Side-chain swaps in a nanobody designed against DsrE

The starting design is a nanobody of 118 residues, modelled against the bacterial sulfur reduction protein DsrE.

Target sequence: MGKTKTRESEKPTEKDTEKLFVVLCVTGFEKIANARSALMFASLAAAADFKTILFCLQNAVDIMVKGAIEENERPEPGVPTLAQRLEEALEMGVEIQCCTQTMANKHITEDDLIPQVKAAGAMNLIVLATEAEGTLCF

Starting nanobody sequence: QVQLQESGGGLVQPGGSLRLSCAASGFTVSSAAMSWVRQAPGEGREWVSSIMGSSGYIYYADSVKGRFTIARDNVKNTLYLLMDSLKSDDTAVYYCARKEPGTNKYSWGQGTQVTVSS

Folding the sequences together gives this model.
Amino acid sequence: MGKTKTRESEKPTEKDTEKLFVVLCVTGFEKIANARSALMFASLAAAADFKTILFCLQNAVDIMVKGAIEENERPEPGVPTLAQRLEEALEMGVEIQCCTQTMANKHITEDDLIPQVKAAGAMNLIVLATEAEGTLCF
Amino acid sequence: QVQLQESGGGLVQPGGSLRLSCAASGFTVSSAAMSWVRQAPGEGREWVSSIMGSSGYIYYADSVKGRFTIARDNVKNTLYLLMDSLKSDDTAVYYCARKEPGTNKYSWGQGTQVTVSS
């Protein structure tokens, strides 16, 4: 196992604390490139060994509705698709949360969401952002 | 059971090259999200490069971009890091890591020492 090498450098490391990174996405199908970037940076934060939350607010919530990507995206040759970026983020363990107030305003229920996506309240975003090592907004 | 074993480290002069290998078992490298991470003495871990799961998109830290190349060999089930134009700042133990799908957890190898002596 690599645990002895990584944790037993010549200087003791600090106590293990899960590092948190938060990506806020407010952009949906109206500007797919921004939503792709939000998912890409969430995947990169996870690759850099952060616990990573992608919090979806406003039009970003629409992306997380079952079937919406299939209905709304027109793939471009040579350009990564929103579907690919979403699959990568989920594979990397990014936790995707959708704002419950936005869902209520748009009449979206938890059953309408992709199964891996969770609903979360606005105070949850504030707590996460307060605890995060960094945040990005798209 | 996932296992990762790094090799190919060693002592090299500045400007030299090395190829690191990470032999994998218990999963298929071609569809796995995998990373190289390094740790110099007395420092924290520094992310070096990742190759994403089935998409194969590749990312590099700015400190190594243009000098290092990550690659997968699906026949040998092995991840590589091709390191060119090595600098003393590249001296570190290099670890191969595999992201467990849908989690925040990595499986790590034992590491291989790279020493760039000026």

Residues are numbered sequentially along each chain, not by an antibody convention. The nanobody sits mainly across two helical stretches of the target. On one, its Ala33, Met52 and Lys99 gather around target Met92, while its Ser55 and Gly102 hydrogen-bond to target Glu88 and Glu91, respectively. On the other, its Trp47, Tyr59 and Tyr106 rest against target Ala48, Leu44 and Ala47. All the structures and changes in binding described here are computed predictions, not measurements.

1. The first variant swaps Ser55 to Thr in CDR2 and Pro101 to Arg in CDR3, and it is predicted to bind better than the start. Thr55 keeps the hydrogen bond to target Glu88 and adds packing against target Gln84. Where proline only grazes target Glu91, arginine lies against it and forms a salt bridge with target Glu87. Binder Ala33 also gains contact with target Glu91. A positive side chain plausibly suits this acidic helix, but either swap could account for the gain. Both are carried forward.

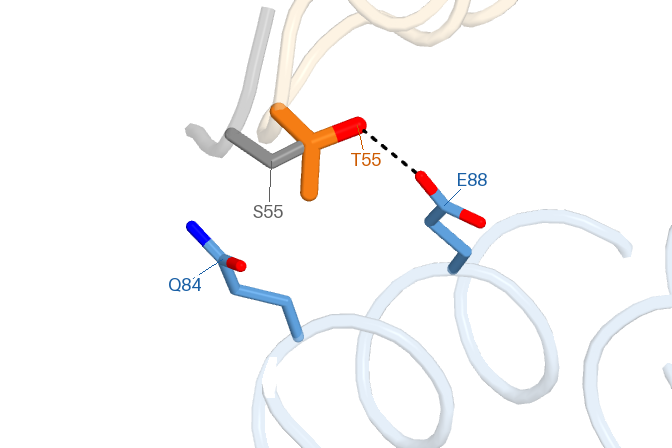
Ser55 to Thr beside target Gln84 and Glu88, with the old side chain gray, the new one orange and the target's residues blue. Each close-up shows one of several predicted models, with close polar atoms joined by dashes; the text goes by what most predictions agree on, which may be fewer bonds.

2. With Tyr57 to Asn in CDR2 and Lys99 to Trp in CDR3, the nanobody is a far poorer predicted binder than the best design so far. Tyr57 normally touches target Pro80 and Glu88 and hydrogen-bonds to Gln84, while Lys99 packs against target Met92 and bonds to its backbone. The variant cannot be placed reliably, so its contacts are unknown. Lost aromatic packing or crowding by tryptophan could be responsible.

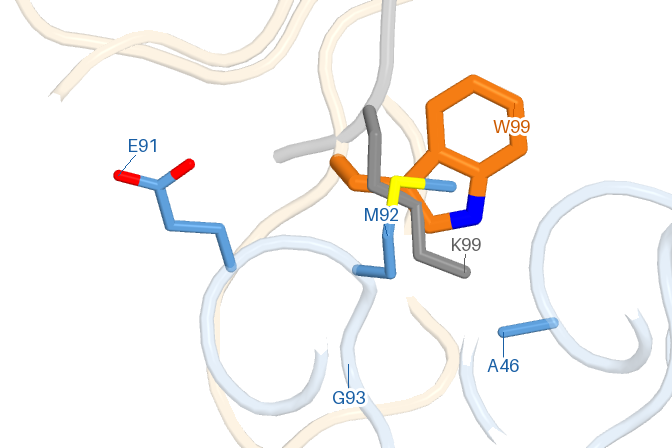
Lys99 to Trp near target Ala46, Glu91, Met92 and Gly93.

3. Swapping Ser54 to Ala in CDR2 leaves predicted binding about the same. Alanine loses the hydroxyl that bonds to target Glu91, but keeps the backbone hydrogen bond to that residue and the packing against target Glu87. The hydroxyl therefore seems to add little, perhaps because water can serve the glutamate equally well. The swap is not kept.

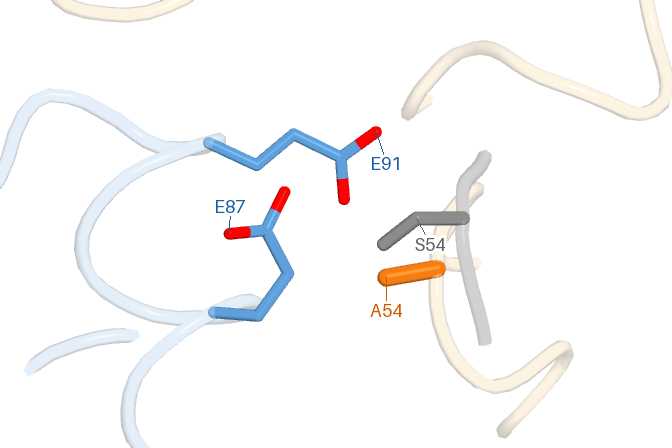
Ser54 to Ala beside target Glu87 and Glu91.

4. Thr55 to Asn, in CDR2, gives a poorer predicted binder. Threonine fits against target Gln84 and Glu88 and hydrogen-bonds to the latter, whereas asparagine hardly reaches either. Neighboring binder Ser54 also loses its packing against target Glu87. Both side chains are polar, so the difference probably lies in shape, and threonine stays.

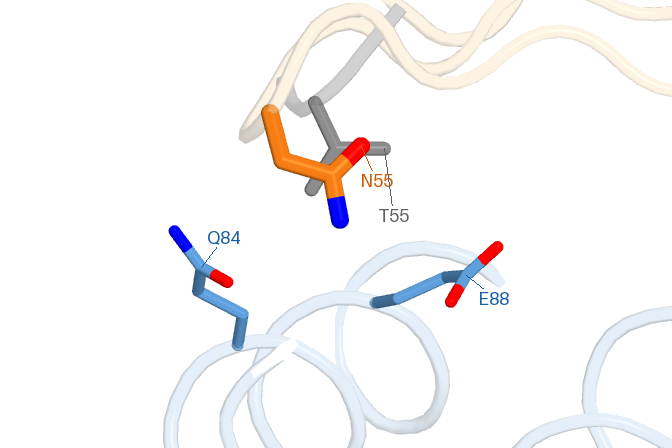
Thr55 to Asn beside target Gln84 and Glu88.

5. A variant with two CDR3 swaps, Arg101 to Ala and Thr103 to Asn, is predicted to bind far worse. Alanine cannot reproduce the salt bridge from Arg101 to target Glu87, and it offers little to lay against target Glu91. Thr103 only brushes target Met92 and Gly93 beforehand. With no dependable structure for the variant, the contacts do not explain so large a drop, and neither swap can be blamed alone.

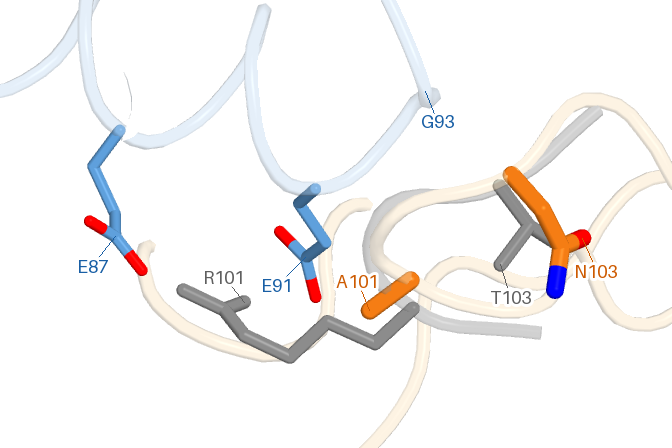
Arg101 to Ala and Thr103 to Asn near target Glu87, Glu91 and Gly93.

6. After the single swap Arg101 to Lys, the nanobody is predicted to bind about as well as the best design so far. Lysine still rests on target Glu91 but makes no salt bridge with Glu87. The nanobody shifts, bringing its Trp108 against target Lys11 and taking its Ala33 off target Glu91. The bridge may be dispensable, or the shift may compensate for it. Arginine is retained.

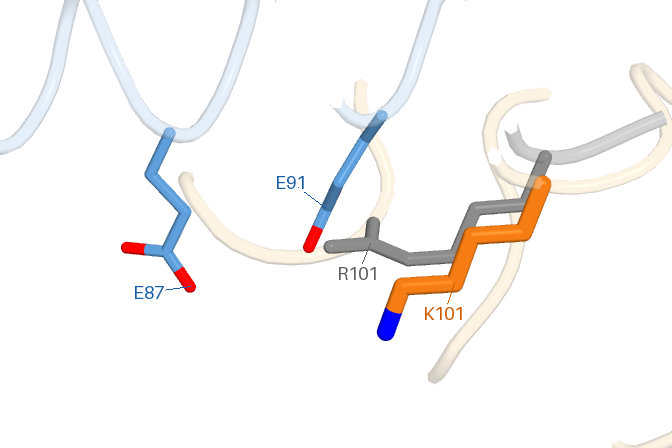
Arg101 to Lys beside target Glu87 and Glu91.

7. Ser54 to Pro in CDR2, together with Tyr106 to Trp in CDR3, makes a comparable predicted binder. Proline gives up serine's hydrogen bonding to target Glu91 and most of its contact with Glu87. Tryptophan trades tyrosine's bond to the backbone of target Ala46 for packing against target Ala47 and Met92. Losses and gains may cancel, or both may be small. Neither swap is adopted.

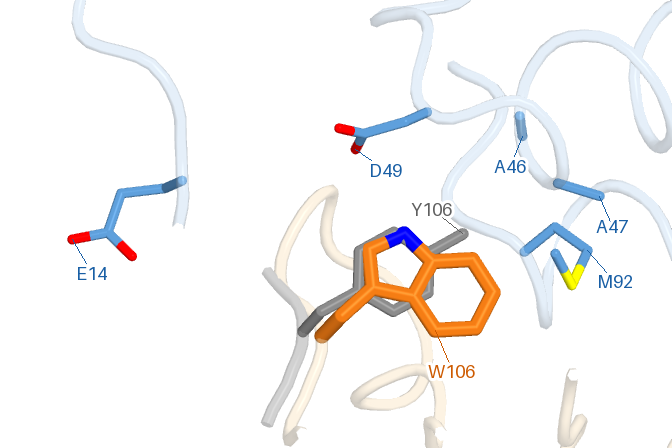
Tyr106 to Trp among target Glu14, Ala46, Ala47, Asp49 and Met92.

8. Combining Gly53 to His in CDR2 with Asn104 to Glu in CDR3 yields a much poorer predicted binder. In the best design so far, the Gly53 backbone bonds to target Glu91, and Asn104 lies against target Lys51. A glutamate near that lysine looks attractive on paper, but no trustworthy arrangement emerges to show them pairing. One possibility is that histidine needs more room than the glycine site allows.

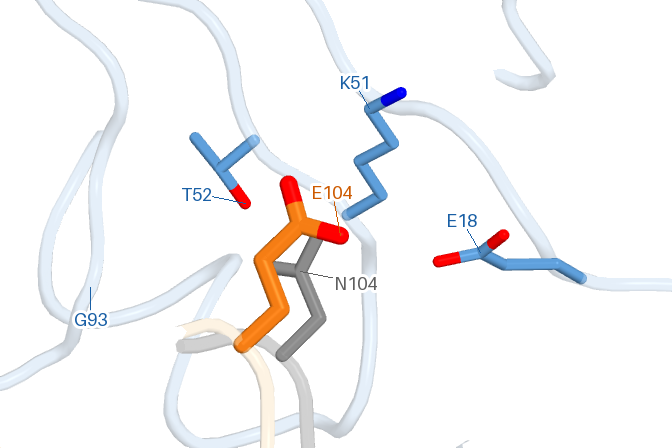
Asn104 to Glu near target Glu18, Lys51, Thr52 and Gly93.

9. The variant carrying Ser54 to Lys in CDR2 and Gly102 to Arg in CDR3 is predicted to bind worse. Both original residues are small and use their backbones to hydrogen-bond with target Glu91. Where the long replacements would sit is uncertain, because the modelled complex is unreliable. Adding positive charge near an acidic helix is apparently not enough in itself.

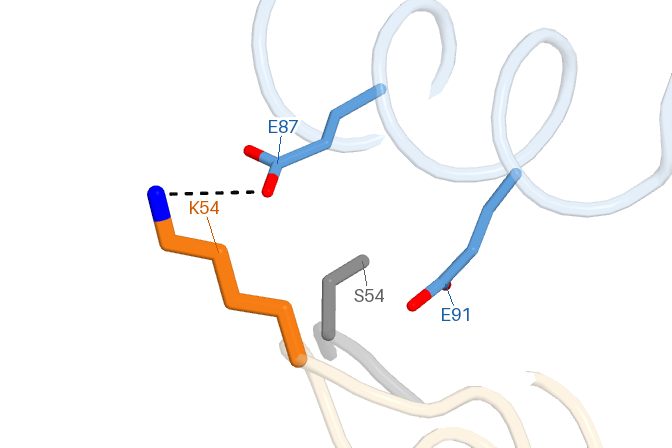
Ser54 to Lys beside target Glu87 and Glu91.

10. In CDR1, Ser31 to Thr and Ala33 to Val produce a far poorer predicted binder. Ser31 has only a glancing contact with target Glu91, but Ala33 packs against it and bonds to it through the backbone. The variant finds no convincing position on the target. Both replacements branch close to the main chain and might crowd this close approach, though their effects cannot be separated.

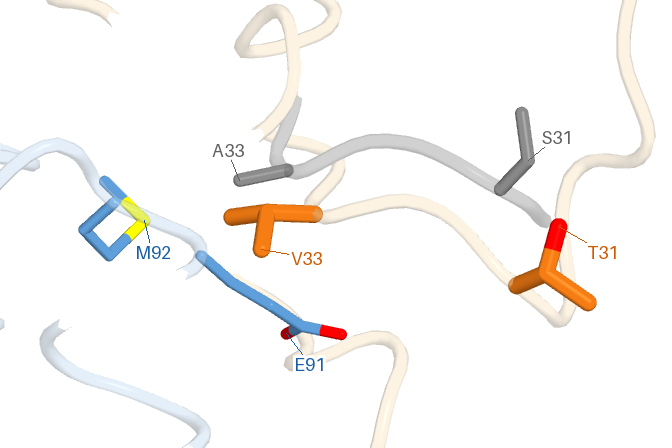
Ala33 to Val and Ser31 to Thr near target Glu91 and Met92.

11. With Ala32 to Tyr in CDR1 and Gly53 to Lys in CDR2, the nanobody is predicted to bind much worse. Beforehand, Ala32 just reaches target Glu91 and the Gly53 backbone bonds to it; afterward, the contacts cannot be assigned with confidence. Both variants that enlarge Gly53 fare badly, which suggests a need for glycine's small size or flexibility, although each includes another swap.

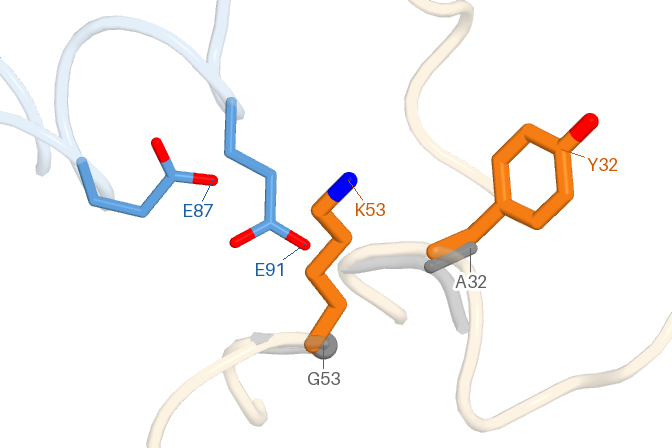
Gly53 to Lys and Ala32 to Tyr near target Glu87 and Glu91, with the variant laid onto the earlier design's pose.

12. Met52 to Leu in CDR2 and Thr103 to Asn in CDR3 together make a better predicted binder. Leucine keeps methionine's packing against target Glu88 and Met92 and extends it to Glu91. Asn103 forms a backbone-to-backbone hydrogen bond with target Gly93, which threonine merely skims. The nanobody also shifts: its Ala33 meets target Met92, and its Trp47 bonds to the backbone of target Ala47, while its Ala33 and Thr55 lose their hydrogen bonds to target Glu91 and Glu88. The gain may reflect this overall reseating. Both swaps enter the best design so far.

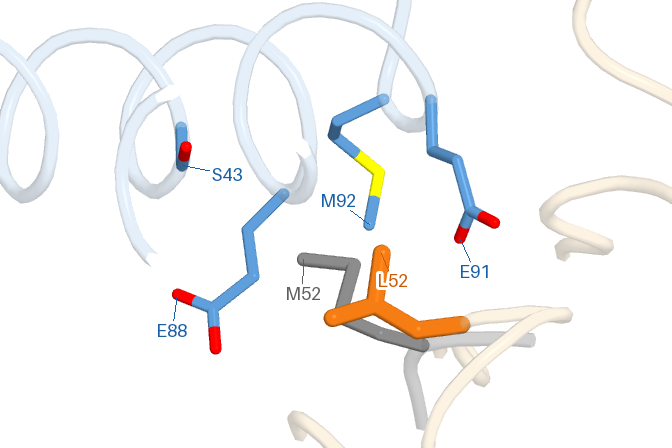
Met52 to Leu among target Ser43, Glu88, Glu91 and Met92.

13. Against this new baseline, a CDR3 variant with Gly102 to Ser and Asn104 to Ser is predicted to bind worse. Gly102 now bonds to the backbone of target Leu90, whereas Ser102 holds no stable contact. Asn104 packs against target Lys51 and bonds to the backbones of target Thr52 and Gly93, all of which the shorter serine scarcely reaches. The nanobody moves, and its framework Arg45 loses target Thr17. The loop's close fit along the target backbone seems to depend on one or both original residues.

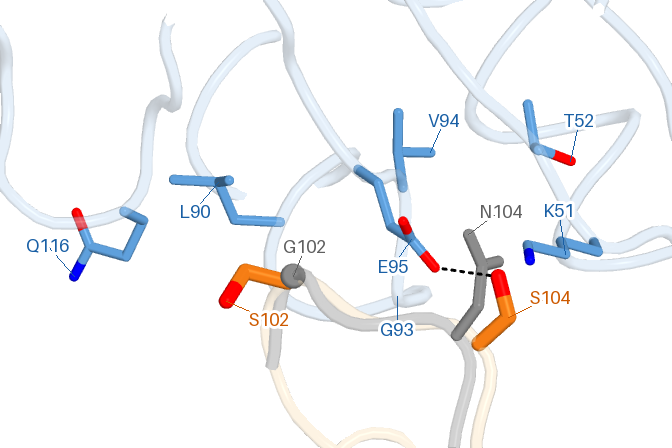
Asn104 to Ser and Gly102 to Ser near target Lys51, Thr52, Leu90 and Gly93.

14. Swapping Tyr106 to Arg in CDR3 gives a far better predicted binder. Tyrosine's hydrogen bond to target Asp49 becomes a salt bridge, and the Arg106 backbone bonds to target Glu14. Binder Ser50 also gains packing against target Ala47. Because the swap comes alone, the improvement belongs to it, and the likely reason is that a positive side chain complements this acidic patch better than a neutral ring. Arg106 is carried forward.

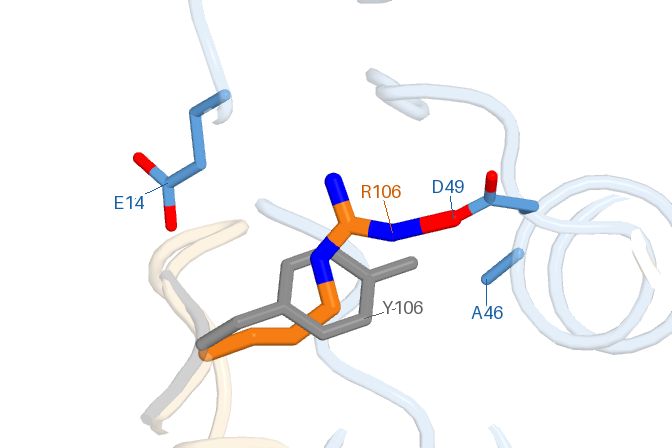
Tyr106 to Arg beside target Glu14, Ala46 and Asp49.

15. The CDR3 swaps Arg101 to Pro and Arg106 to Lys leave predicted binding essentially unchanged. Proline loses the salt bridge to target Glu87 and touches target Leu90 only lightly. Lys106 preserves the bridge to target Asp49, though not the bond to Glu14, and binder Lys99 loses its bond to target Met92. This suggests that charge matters more at binder position 106 than at 101. Both arginines stay.

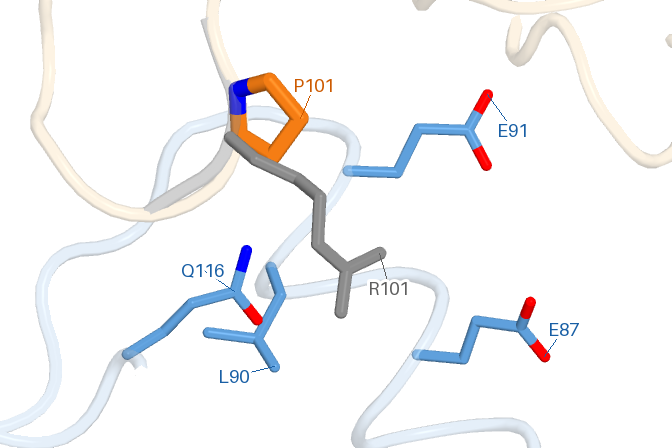
Arg101 to Pro near target Glu87, Leu90, Glu91 and Gln116.

16. A CDR2 variant with Ser50 to Tyr and Ser54 to His is predicted to bind far worse. Tyr50 packs against target Ala47 and Met92 but lacks serine's bond to the Ala47 backbone. His54 leans on target Glu87 instead of bonding to Glu91. In the binder framework, Arg45 loses its hydrogen bonds to target Thr13 and Thr17, and Trp47 loses its bond to target Ala47. The larger rings may keep the surrounding surfaces from settling together.

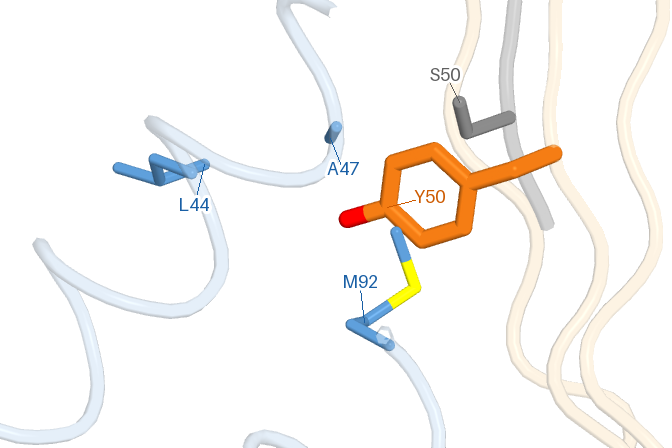
Ser50 to Tyr beside target Leu44, Ala47 and Met92.

17. Reverting Leu52 to Met in CDR2 makes a poorer predicted binder. Either side chain touches target Glu88, Glu91 and Met92, so the local contacts do not explain the difference. Elsewhere, binder Arg45, Lys99 and Arg106 lose hydrogen bonds to target Thr13, Met92 and Glu14, respectively. This variant isolates a benefit from leucine, whose branched shape may seat the whole nanobody more favorably.

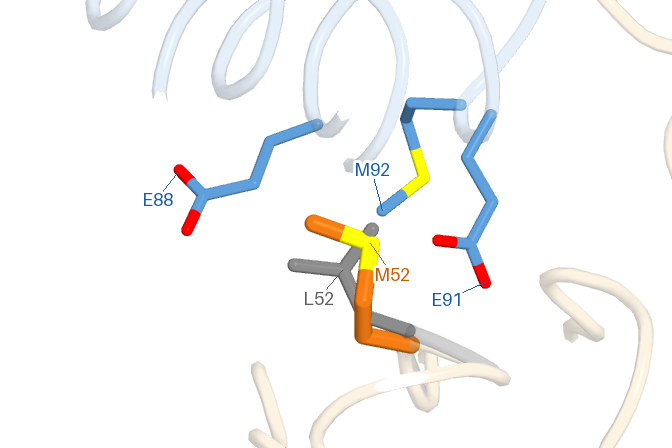
Leu52 to Met beside target Glu88, Glu91 and Met92.

18. With Ser50 to Lys in CDR2, the nanobody is predicted to bind far worse. Lysine keeps serine's contacts with target Ala47 and adds a bond to the Ala46 backbone, packing against Met92 and a salt bridge with Asp49, all on the target. However, binder Arg45 loses target Thr17, and binder Trp47 loses its bond to target Ala47. Similar losses accompany Tyr50, so bulk here probably costs more in framework fit than it gains locally.

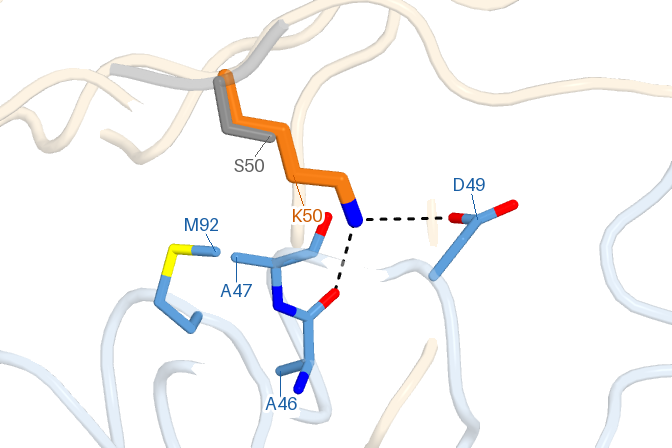
Ser50 to Lys among target Ala46, Ala47, Asp49 and Met92.

The best design overall is variant 14, which combines Met52 to Leu, Ser55 to Thr, Pro101 to Arg, Thr103 to Asn and Tyr106 to Arg. It is predicted to bind far better than the start, and its interface is modelled with confidence.

Final nanobody sequence: QVQLQESGGGLVQPGGSLRLSCAASGFTVSSAAMSWVRQAPGEGREWVSSILGSTGYIYYADSVKGRFTIARDNVKNTLYLLMDSLKSDDTAVYYCARKERGNNKRSWGQGTQVTVSS

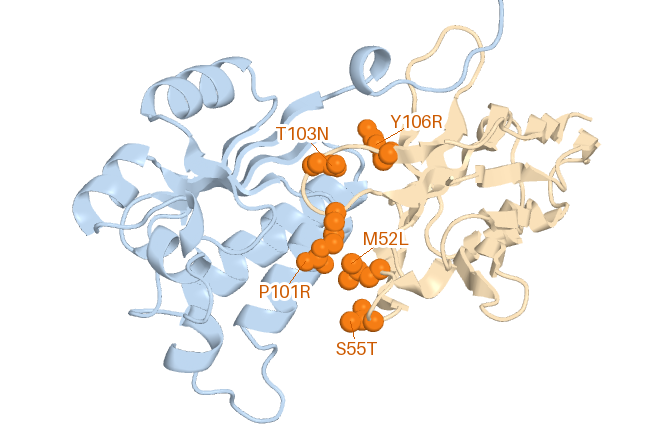
The whole final complex, with the target pale blue, the binder pale orange and the side chains that differ from the start as orange spheres.

Against this target, the predictions favor a long, positive side chain at binder position 106, paired with target Asp49. Arginine gives the clearest gain, and lysine appears able to stand in. They also favor leucine over methionine at binder position 52, where it joins Ala33, Tyr59 and Lys99 around target Met92. Binder position 101 is more permissive, and position 54 accepts alanine. At position 55, threonine is preferred to asparagine, though that comparison precedes the reseating of the nanobody.

Much of the remaining modelled interface depends on close backbone approach. Binder Gly53 meets target Glu91, while binder Gly102, Asn103 and Asn104 follow the target backbone at Leu90, Gly93 and Thr52. The predictions favor keeping these glycines and asparagines, along with a small Ala33, although the evidence comes from paired swaps.

Finally, the predictions favor a small serine at binder position 50, which leaves framework Arg45 and Trp47 in contact with the target around Thr17 and Ala47. They disfavor bulk at this position and, less certainly, at the glycines, even when the larger side chain brings a charge that complements the target.